Antibody replacements at a helical site on a TipAS domain

A tyrosine on a helix near the target's N terminus defined this site, and all three VH loops of the starting antibody Fv touched it. The target was the TipAS antibiotic-recognition domain-containing protein from Pediococcus acidilactici. All structures and binding outcomes here were computed predictions, and none came from an experiment.

Target sequence: MEVANQHYLALSEAQLQKADALEKELGTLLREALTQNSDATTAAIFTAHQEWLKIMVGKQYSPAYHQNLAQMYQADERFQRHYDELAGQRGAGQLLSEVILTKLR

Starting Fv: VH: EVQLQESGPGLVKPSETLSLTCTVSGFSFRYIAVSWVRQPPGKGLEWLGVMLLFDMQVYNSVFKSRLTISKDNSKNQVSLKLSSVTAADTAVYYCARFNRDLRSFAYWGQGTLVTVSS VL: DIVLTQSPDSLAVSLGERATINCRASESVSDGDISLLHWFQQKPGQPPKLLIYRASYRASGIPDRFSGSGSRTDFTLTISSLQAEDVAVYYCHQNNSLPMTFGGGTKVEIK

Structure prediction before any mutation:
Amino acid sequence: MEVANQHYLALSEAQLQKADALEKELGTLLREALTQNSDATTAAIFTAHQEWLKIMVGKQYSPAYHQNLAQMYQADERFQRHYDELAGQRGAGQLLSEVILTKLR
Amino acid sequence: EVQLQESGPGLVKPSETLSLTCTVSGFSFRYIAVSWVRQPPGKGLEWLGVMLLFDMQVYNSVFKSRLTISKDNSKNQVSLKLSSVTAADTAVYYCARFNRDLRSFAYWGQGTLVTVSS
Amino acid sequence: DIVLTQSPDSLAVSLGERATINCRASESVSDGDISLLHWFQQKPGQPPKLLIYRASYRASGIPDRFSGSGSRTDFTLTISSLQAEDVAVYYCHQNNSLPMTFGGGTKVEIK
């Protein structure tokens, strides 16, 4: 469903710098998890993605919103490719969706 | 310094697809917002659409069925495709970049004329 | 879609005199206290140039003879003392609502 496009355009440079830092952290964590995962790494992945999403959608964030997004990630190769590129390794996008859906059960 | 440059064929035949590329330099590309705007000769500015995040595009409803805007982060490029063109699509095409401090499209390319003719 | 109606369509003003251009939006273009209504100047053969952002703030390098005012739906661009280099077409633009829209333009000429 449509994301609040006006909210995105209202984001400050500081908020976008934070978002960029979270995505870089997420890429690193996803790469580590694909090699050797742990409960700590899984928790960090979820937290980084949750914080990033709260920036991107603001008040529209909810656990249900987050679940729906993770399901959409599994169905759309553009999202998977984004996270695979971010991590530098195939499977990162699929792993991210699995982490989110597991955490939010 | 932010720079934008439109590129693509200047002549397109009726019924074919108009394809343009905007190359953006001087800033982080991932979170930029880029609009495509056109101006038919002697007429006003028409907003076509905006590319926001990689999966967030918004199109002018008049053009939505024929218009695709896409983003290639590796090349710092935003592309425009307009299918099934007619002579009415002859225009100067501009790309413009959003400035978040101003909350306005402060940076514009020089524009490229696309002529639709047999 | 928000329709922006500019008036007049064209305007002839003597050098050194005041030029006034109006823009009316069919719906409010405010996000809280911020009016997302902008003014662009365009000379022949050139891209549009940002003149006024958020209704009333001059963009970098814009002379102080240019000013903007208004809120919600009614906005005005004023050139307090018209100069020869101000001959151009002026457009209002809103990006409060998507799709973004432009006004029809106002051509300013020297009388």
């Amino acid at each position: 469903m449509e994301v609040a496009n006006q909210h995105y355009l209202a984001l400050s440079e500081a908020q976008l710098q934070k978002a960029d830092a979270l995505e870089k952290e997420l890429g690193t964590l996803l790469r580590e998890a694909l090699t050797q995962n742990s409960d700590a790494t899984t928790a960090a992945i979820f937290t980084a993605h949750q914080e990033w999403l709260k920036i991107m959608v603001g008040k529209q964030y909810s656990p249900a919103y987050h679940q729906n997004l993770a399901q959409m990630y599994q169905a759309d190769e553009r999202f998977q490719r984004h996270y695979d590129e971010l991590a530098g390794q195939r499977g990162a996008g699929q792993l991210l969706s699995e982490v989110i859906l597991t955490k939010l059960r | 310094e932010v720079q934008l440059q439109e590129s693509g064929p200047g002549l397109v035949k009726p019924s074919e697809t108009l394809s343009l590329t905007c190359t953006v330099s001087g800033f982080s590309f991932r979170y930029i917002a880029v609009s495509w705007v056109r101006q038919p000769p002697g007429k006003g500015l028409e907003w076509l659409g905006v590319m926001l995040l990689f999966d967030m595009q918004v199109y002018n409803s008049v053009f939505k069925s024929r218009l695709t805007i896409s983003k290639d982060n590796s090349k710092n490029q935003v592309s425009l495709k307009l299918s099934s063109v007619t002579a009415a699509d002859t225009a100067v095409y501009y790309c413009a970049r959003f400035n978040r401090d101003l909350r306005s499209f402060a940076y514009w390319g020089q524009g490229t004329l696309v002529t639709v003719s047999s | 879609d928000i329709v922006l109606t500019q008036s007049p369509d064209s305007l002839a003003v003597s050098l050194g005199e005041r030029a006034t251009i109006n823009c009316r939006a069919s719906e409010s273009v405010s996000d809280g206290d911020i009016s997302l209504l902008h003014w662009f100047q365009q000379k022949p053969g050139q891209p549009p140039k940002l003149l006024i952002y958020r209704a009333s703030y001059r963009a970098s390098g814009i002379p102080d003879r240019f000013s903007g005012s208004g809120s919600r739906t009614d906005f005005t661009l004023t050139i307090s003392s018209l100069q020869a280099e101000d001959v151009a077409v002026y457009y209002c633009h809103q990006n409060n609502s998507l799709p973004m829209t432009f006004g029809g333009g106002t051509k300013v000429e020297i009388k």

Numbering is sequential along each chain, and antibody residues are marked VH or VL. Around that tyrosine, Tyr8, the target offered hydrophobic Leu9, Leu16, Trp52 and Met56, a short loop at Leu11 and Ser12, and acidic Glu13, Asp20 and Glu23. Each trial modified the current lead, initially the starting Fv.

1. VH tyrosine 31 to phenylalanine, valine 58 to leucine and phenylalanine 98 to glycine gave a far poorer predicted binder. VH Tyr31 had hydrogen-bonded to target Glu23 and Trp52, VH Phe98 had rested on target Leu9, and VH Val58 had been peripheral. Losing the hydroxyl and the ring was plausibly costly, but the variant could not be placed reliably enough to tell.

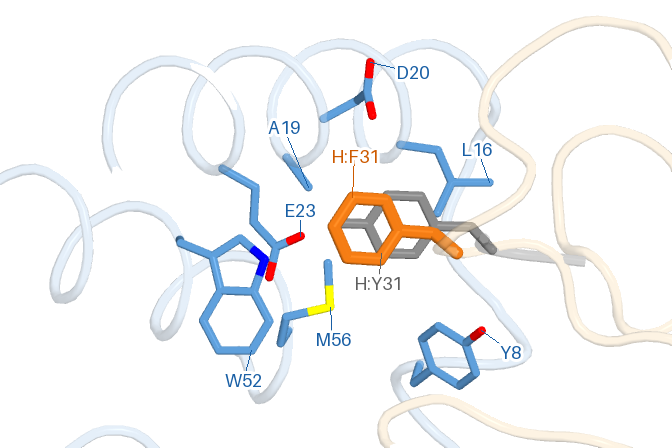
VH tyrosine 31 to phenylalanine, with the old side chain gray, the new one orange, and target residues including Tyr8, Glu23 and Trp52 blue. Each close-up shows one of several predicted models, with close polar atoms joined by dashes; the text counts only contacts that most of the models share.

2. VH arginine 100 to asparagine, in CDR-H3, was predicted to improve binding and was carried forward. The shorter amide kept arginine's hydrogen bonds to the backbone of target Tyr8, Leu9 and Leu11, while its own backbone bonded to Glu13. VH Arg97 gained a salt bridge to target Glu13, and VH Phe27 reached target Gln17, suggesting that a compact residue let its neighbors settle closer.

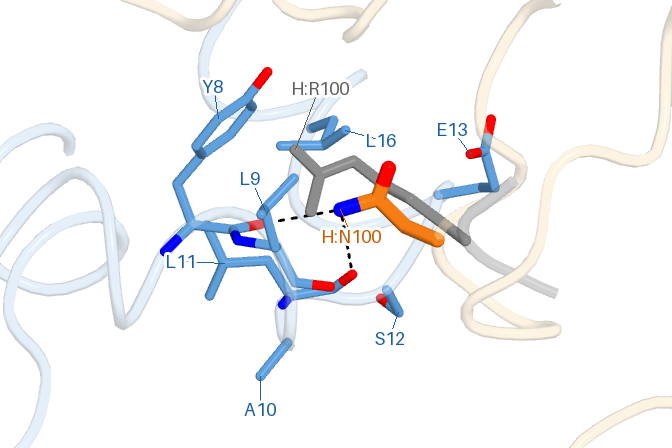
VH arginine 100 to asparagine, with target Tyr8 through Glu13 and Leu16.

3. With VH serine 28 to glycine, phenylalanine 54 to methionine and asparagine 99 to glycine, the Fv was predicted to bind worse. VH Gly28 lost serine's hydrogen bond to target Asp20. In CDR-H2, VH Met54 kept target Phe79 but gave up Met1 and Trp52, while VH position 99 still only grazed target Glu13. Either loss, or the glycines' flexibility, could have been responsible.

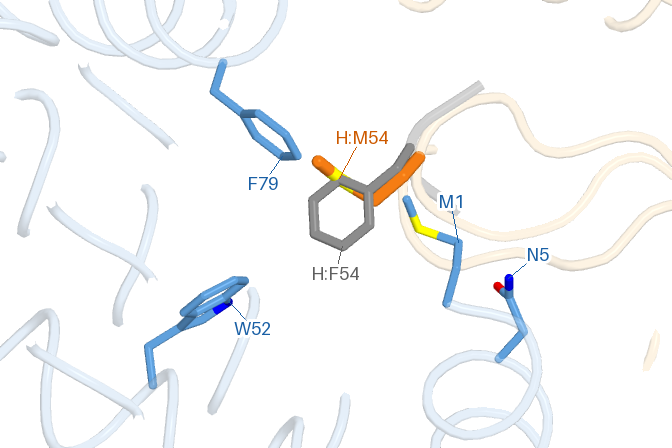
VH phenylalanine 54 to methionine, with target Met1, Asn5, Trp52 and Phe79.

4. VH arginine 30 to proline and phenylalanine 98 to tyrosine left predicted binding about level. Proline gave up arginine's contact with target His82. Tyrosine stayed on target Leu9 and hydrogen-bonded to its backbone, but VH Asn100 lost its bond to that same backbone, so the hydroxyl apparently just traded one interaction for another.

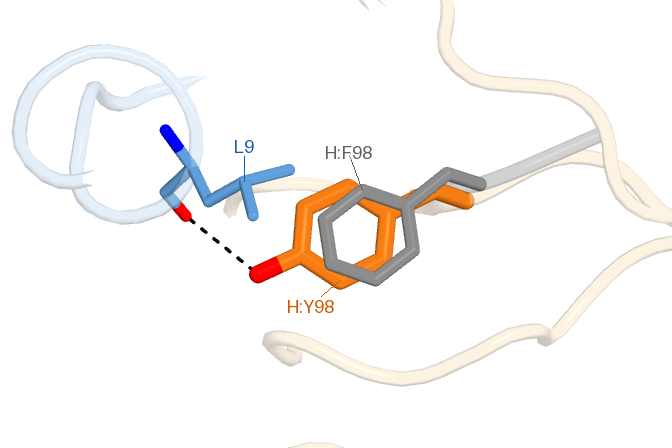
VH phenylalanine 98 to tyrosine, beside target Leu9.

5. VH serine 28 to proline and methionine 56 to asparagine produced a better predicted binder, which became the current lead. Proline exchanged the hydrogen bond to target Asp20 for packing across Gln17 and Asp20, and asparagine hydrogen-bonded to target Asn5, where methionine had only packed. VH Phe27 also spread onto target Glu13 and Leu16. A stiffer CDR-H1 may have helped, though neither replacement was tested alone.

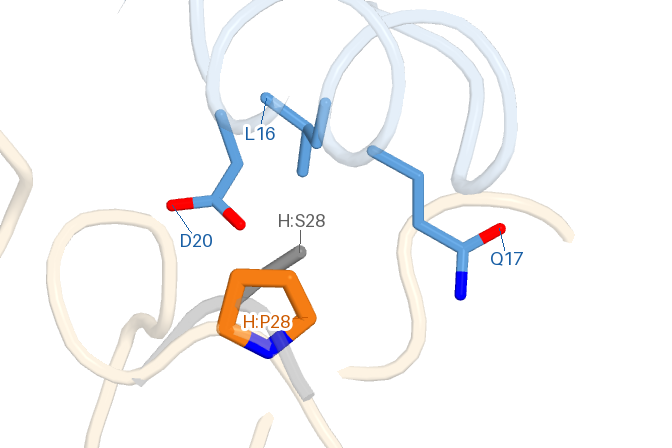
VH serine 28 to proline, with target Leu16, Gln17 and Asp20.

6. VL leucine 98 to arginine, in CDR-L3, made no appreciable difference to predicted binding. Leucine had brushed target Glu2, and arginine merely brushed Leu9. Some VH contacts came and went around target Asn5, Tyr8 and Leu9, but the new charge found no partner.

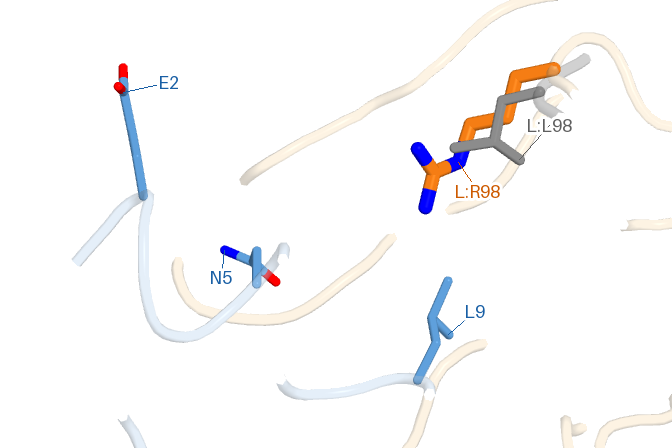
VL leucine 98 to arginine, with target Glu2, Asn5 and Leu9.

7. VH phenylalanine 27 to tryptophan and arginine 103 to lysine were predicted to impair binding. The larger ring held target Glu13 and Gln17 but lost Leu16. Lysine bonded to the backbone of target Leu9 and Leu11, without arginine's packing against Leu9 and Ala10. Both conservative-looking replacements thus shed hydrophobic contact, a possible reason for the decline.

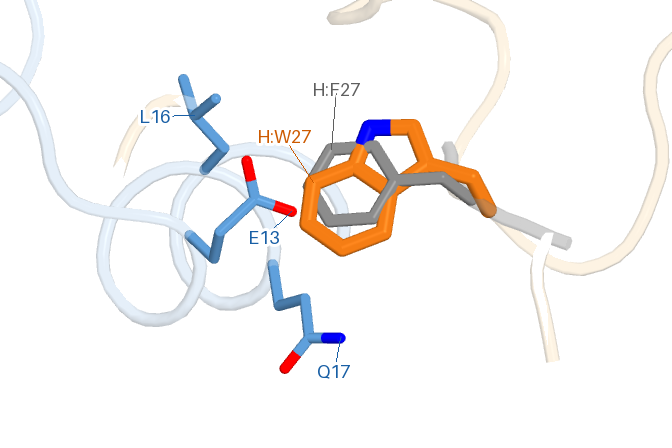
VH phenylalanine 27 to tryptophan, with target Glu13, Leu16 and Gln17.

8. VH phenylalanine 98 to serine, on its own, made a poorer predicted binder. The ring had covered target Leu9, whereas serine made no lasting contact. The pose shifted, and VH Phe54 left target Tyr8 and Met56 for Phe79. Since tyrosine had been tolerated here, a ring against target Leu9 probably helped seat the antibody.

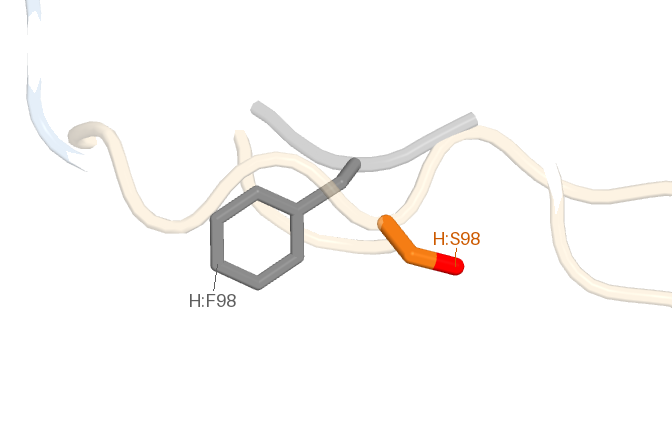
VH phenylalanine 98 to serine, with the old binder laid onto the new pose and no target residue near enough to draw.

9. Predicted binding was far worse after VH arginine 30 to glutamine, leucine 52 to phenylalanine and phenylalanine 54 to methionine. Glutamine bonded to target Glu23 instead of His82, the new ring lay on target His7, Tyr8 and Leu9, and methionine exchanged target Tyr8 and Trp52 for Val57 and Leu69. The antibody moved, pulling VH Pro28 off target Gln17 and Asp20. No single replacement could be blamed.

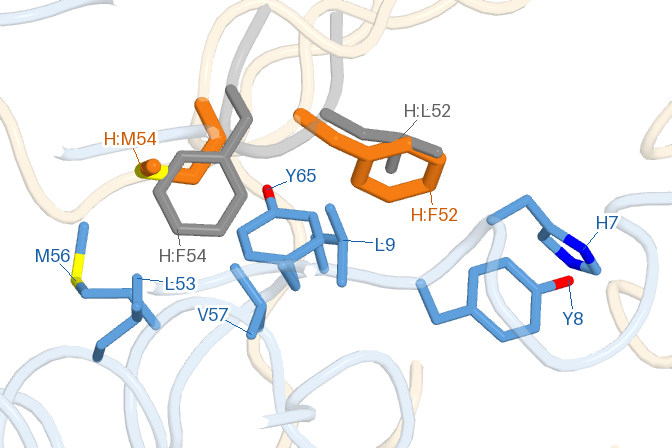
VH phenylalanine 54 to methionine and leucine 52 to phenylalanine, with the old binder laid onto the new pose near target Tyr8, Leu9 and Met56.

10. VH phenylalanine 27 to leucine, alanine 33 to valine and arginine 103 to histidine yielded a poorer predicted binder. Leucine lost the ring's hold on target Glu13, Leu16 and Gln17. Histidine touched target Leu9 but lacked arginine's hydrogen bond to its backbone. Valine added packing on Leu9, apparently too little to compensate.

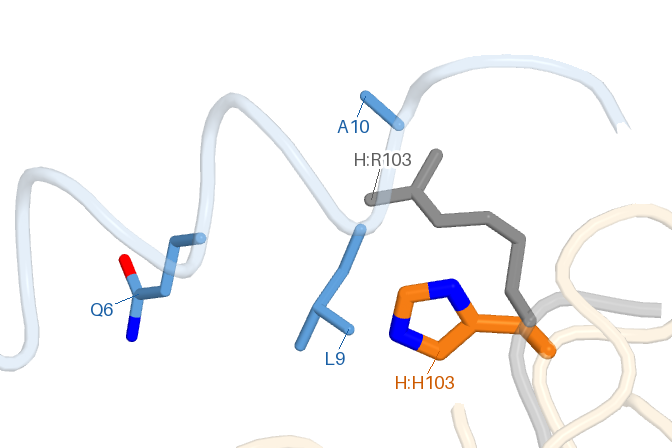
VH arginine 103 to histidine, with target Gln6, Leu9 and Ala10.

11. The variant with VL asparagine 96 to leucine was predicted to bind about as well as the current lead. Asparagine had only skimmed target Gln6, and leucine found no stable contact, so little seemed to be at stake at this CDR-L3 position.

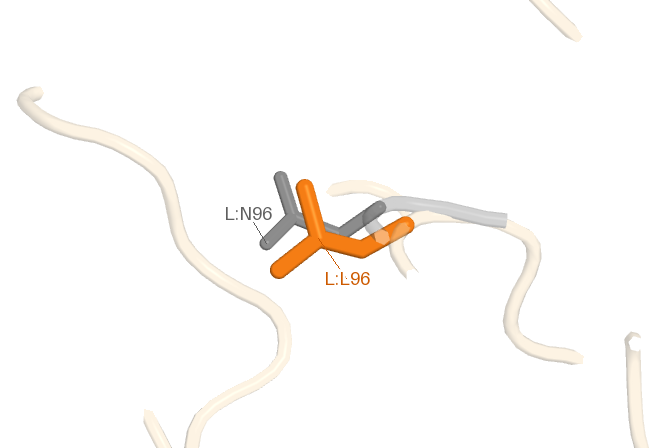
VL asparagine 96 to leucine, with no target residue near enough to draw.

12. VH aspartate 101 to arginine was predicted to impair binding. Aspartate had sat against target Glu13 and hydrogen-bonded to its backbone. Arginine made no persistent contact, and the pose shifted, taking VH Leu52 off target Asn5 and Leu9. A positive charge near a glutamate can look attractive, but this spot seemed to need a short acceptor for a backbone NH, a role arginine's side chain cannot fill.

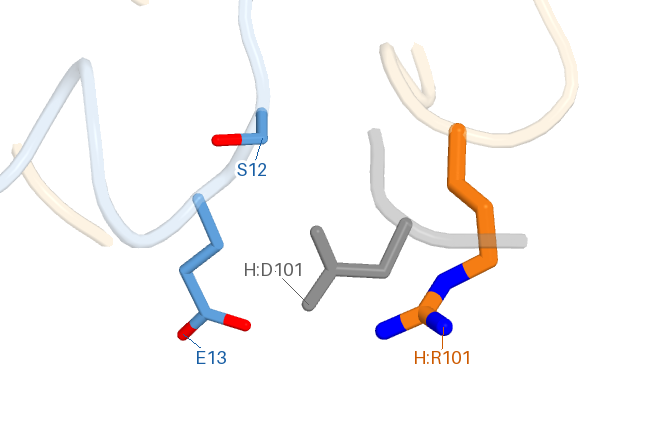
VH aspartate 101 to arginine, with target Ser12 and Glu13.

13. VH leucine 53 to methionine left predicted binding essentially unchanged. The flexible side chain kept target Tyr8 and reached Leu16, while VH Arg30 gained a salt bridge to target Glu23. The contacts did not explain why these additions brought no benefit.

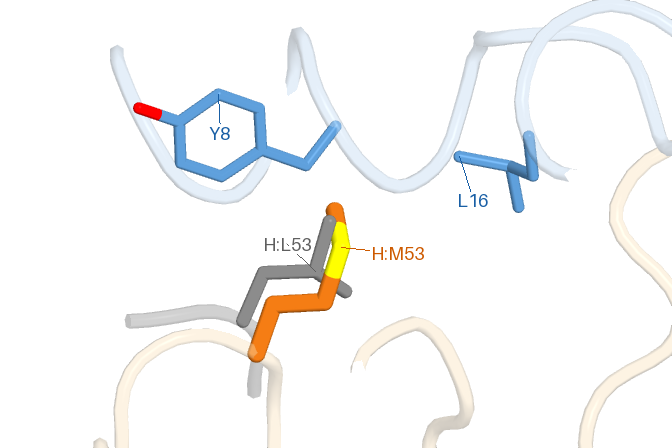
VH leucine 53 to methionine, with target Tyr8 and Leu16.

14. Combining VH phenylalanine 27 to leucine, VH arginine 97 to leucine and VL leucine 98 to isoleucine gave a far poorer predicted binder. None of the new side chains engaged the target steadily. Target Glu13 lost both its salt bridge to VH Arg97 and its packing with VH Phe27. These losses probably outweighed the VL replacement, where contact had been marginal.

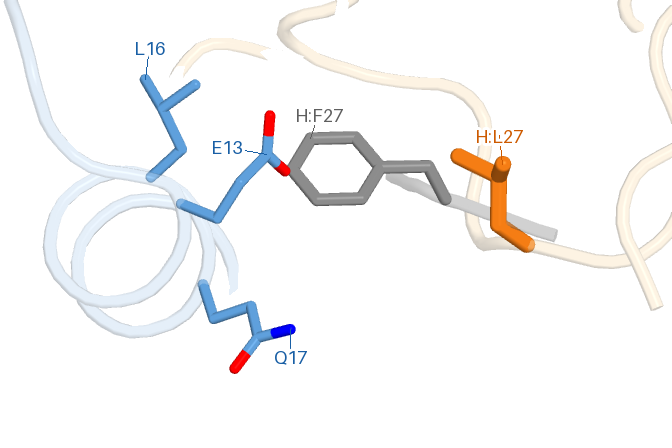
VH phenylalanine 27 to leucine, with target Glu13, Leu16 and Gln17.

15. An Fv carrying VH tyrosine 31 to tryptophan, leucine 53 to phenylalanine and arginine 103 to glycine was predicted to bind worse. Tryptophan packed against target Tyr8, Leu16 and Met56 but lacked tyrosine's hydrogen bonds to Glu23 and Trp52. Glycine lost arginine's contacts with target Leu9 and Ala10. Phenylalanine added contacts with target Asn5 and Leu9, which apparently could not offset those losses.

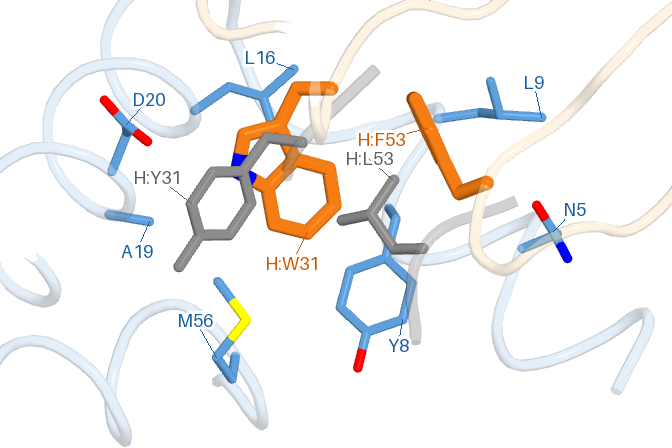
VH tyrosine 31 to tryptophan and leucine 53 to phenylalanine, with target residues including Tyr8, Leu9, Leu16 and Met56.

16. VL aspartate 31 to serine and leucine 98 to phenylalanine were roughly neutral for predicted binding. VL position 31, in CDR-L1, had no steady contact in either form, and the new ring reached target Met1. Packing on the very end of a chain may have been worth little.

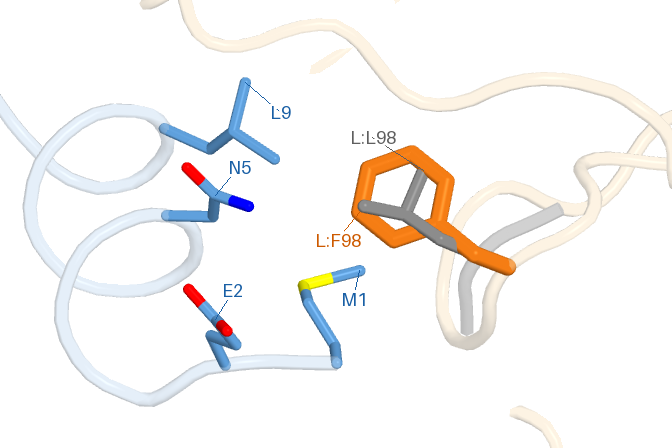
VL leucine 98 to phenylalanine, with target Met1, Glu2, Asn5 and Leu9.

17. VH leucine 52 to phenylalanine, leucine 53 to isoleucine and asparagine 99 to histidine were predicted to improve binding and were kept. Phenylalanine retained target Asn5 and Leu9 and added Tyr8, while isoleucine stayed on Tyr8 and histidine on Glu13. VH Arg30 gained a salt bridge to target Glu23, although VH Phe54 left target Tyr8. VH Phe52 had also appeared in trial 9, so any benefit from it probably depended on its neighbors.

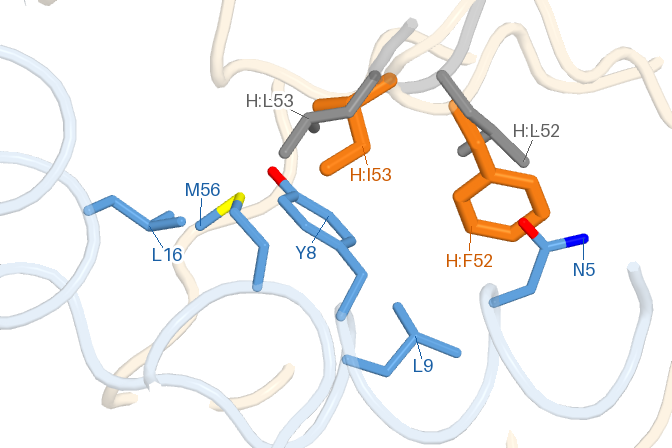
VH leucine 52 to phenylalanine and leucine 53 to isoleucine, with target Asn5, Tyr8, Leu9, Leu16 and Met56.

Trial 17 gave the best design overall, a far better predicted binder than the start, with a confidently modelled interface. It carried VH Pro28, Phe52, Ile53, Asn56, His99 and Asn100 from trials 2, 5 and 17, with VL unchanged.

Final Fv: VH: EVQLQESGPGLVKPSETLSLTCTVSGFPFRYIAVSWVRQPPGKGLEWLGVMFIFDNQVYNSVFKSRLTISKDNSKNQVSLKLSSVTAADTAVYYCARFHNDLRSFAYWGQGTLVTVSS VL: DIVLTQSPDSLAVSLGERATINCRASESVSDGDISLLHWFQQKPGQPPKLLIYRASYRASGIPDRFSGSGSRTDFTLTISSLQAEDVAVYYCHQNNSLPMTFGGGTKVEIK

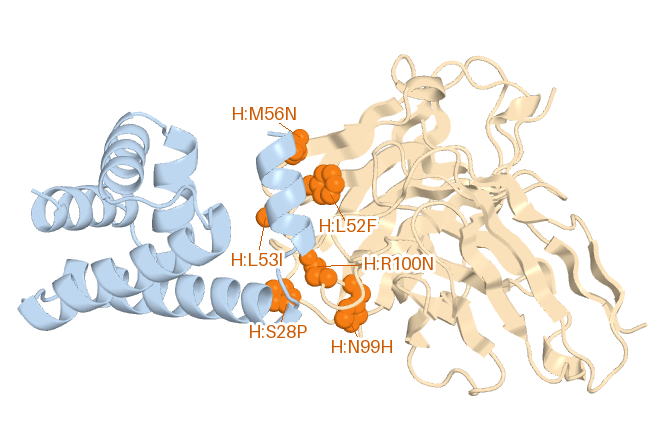
The whole final complex, with the target pale blue, the binder pale orange and side chains that differ from the start as orange spheres.

The predictions favored an interface carried by VH, with replacements confined to VL changing little. In CDR-H3, single replacements supported a ring at VH 98 against target Leu9, and short hydrogen-bonding side chains, VH Asn100 and Asp101, along the target backbone from Tyr8 to Glu13.

Grouped replacements pointed less firmly to VH Phe27 and Pro28 against the acidic helix, VH Tyr31 bonding to target Glu23 and Trp52, VH Arg97 pairing with target Glu13, and VH Arg103 reaching the backbone of target Leu9. In CDR-H2, they favored hydrophobic VH Phe52, Ile53 and Phe54 over target Tyr8, Leu9 and Met56, with polar VH Asn56 beside target Asn5.

The predictions argued against arginine at VH 100 or 101 and small residues at VH 98. They also disfavored combinations that replaced VH Phe27, Tyr31, Phe54, Arg97 or Arg103, in several cases even with a chemically similar side chain.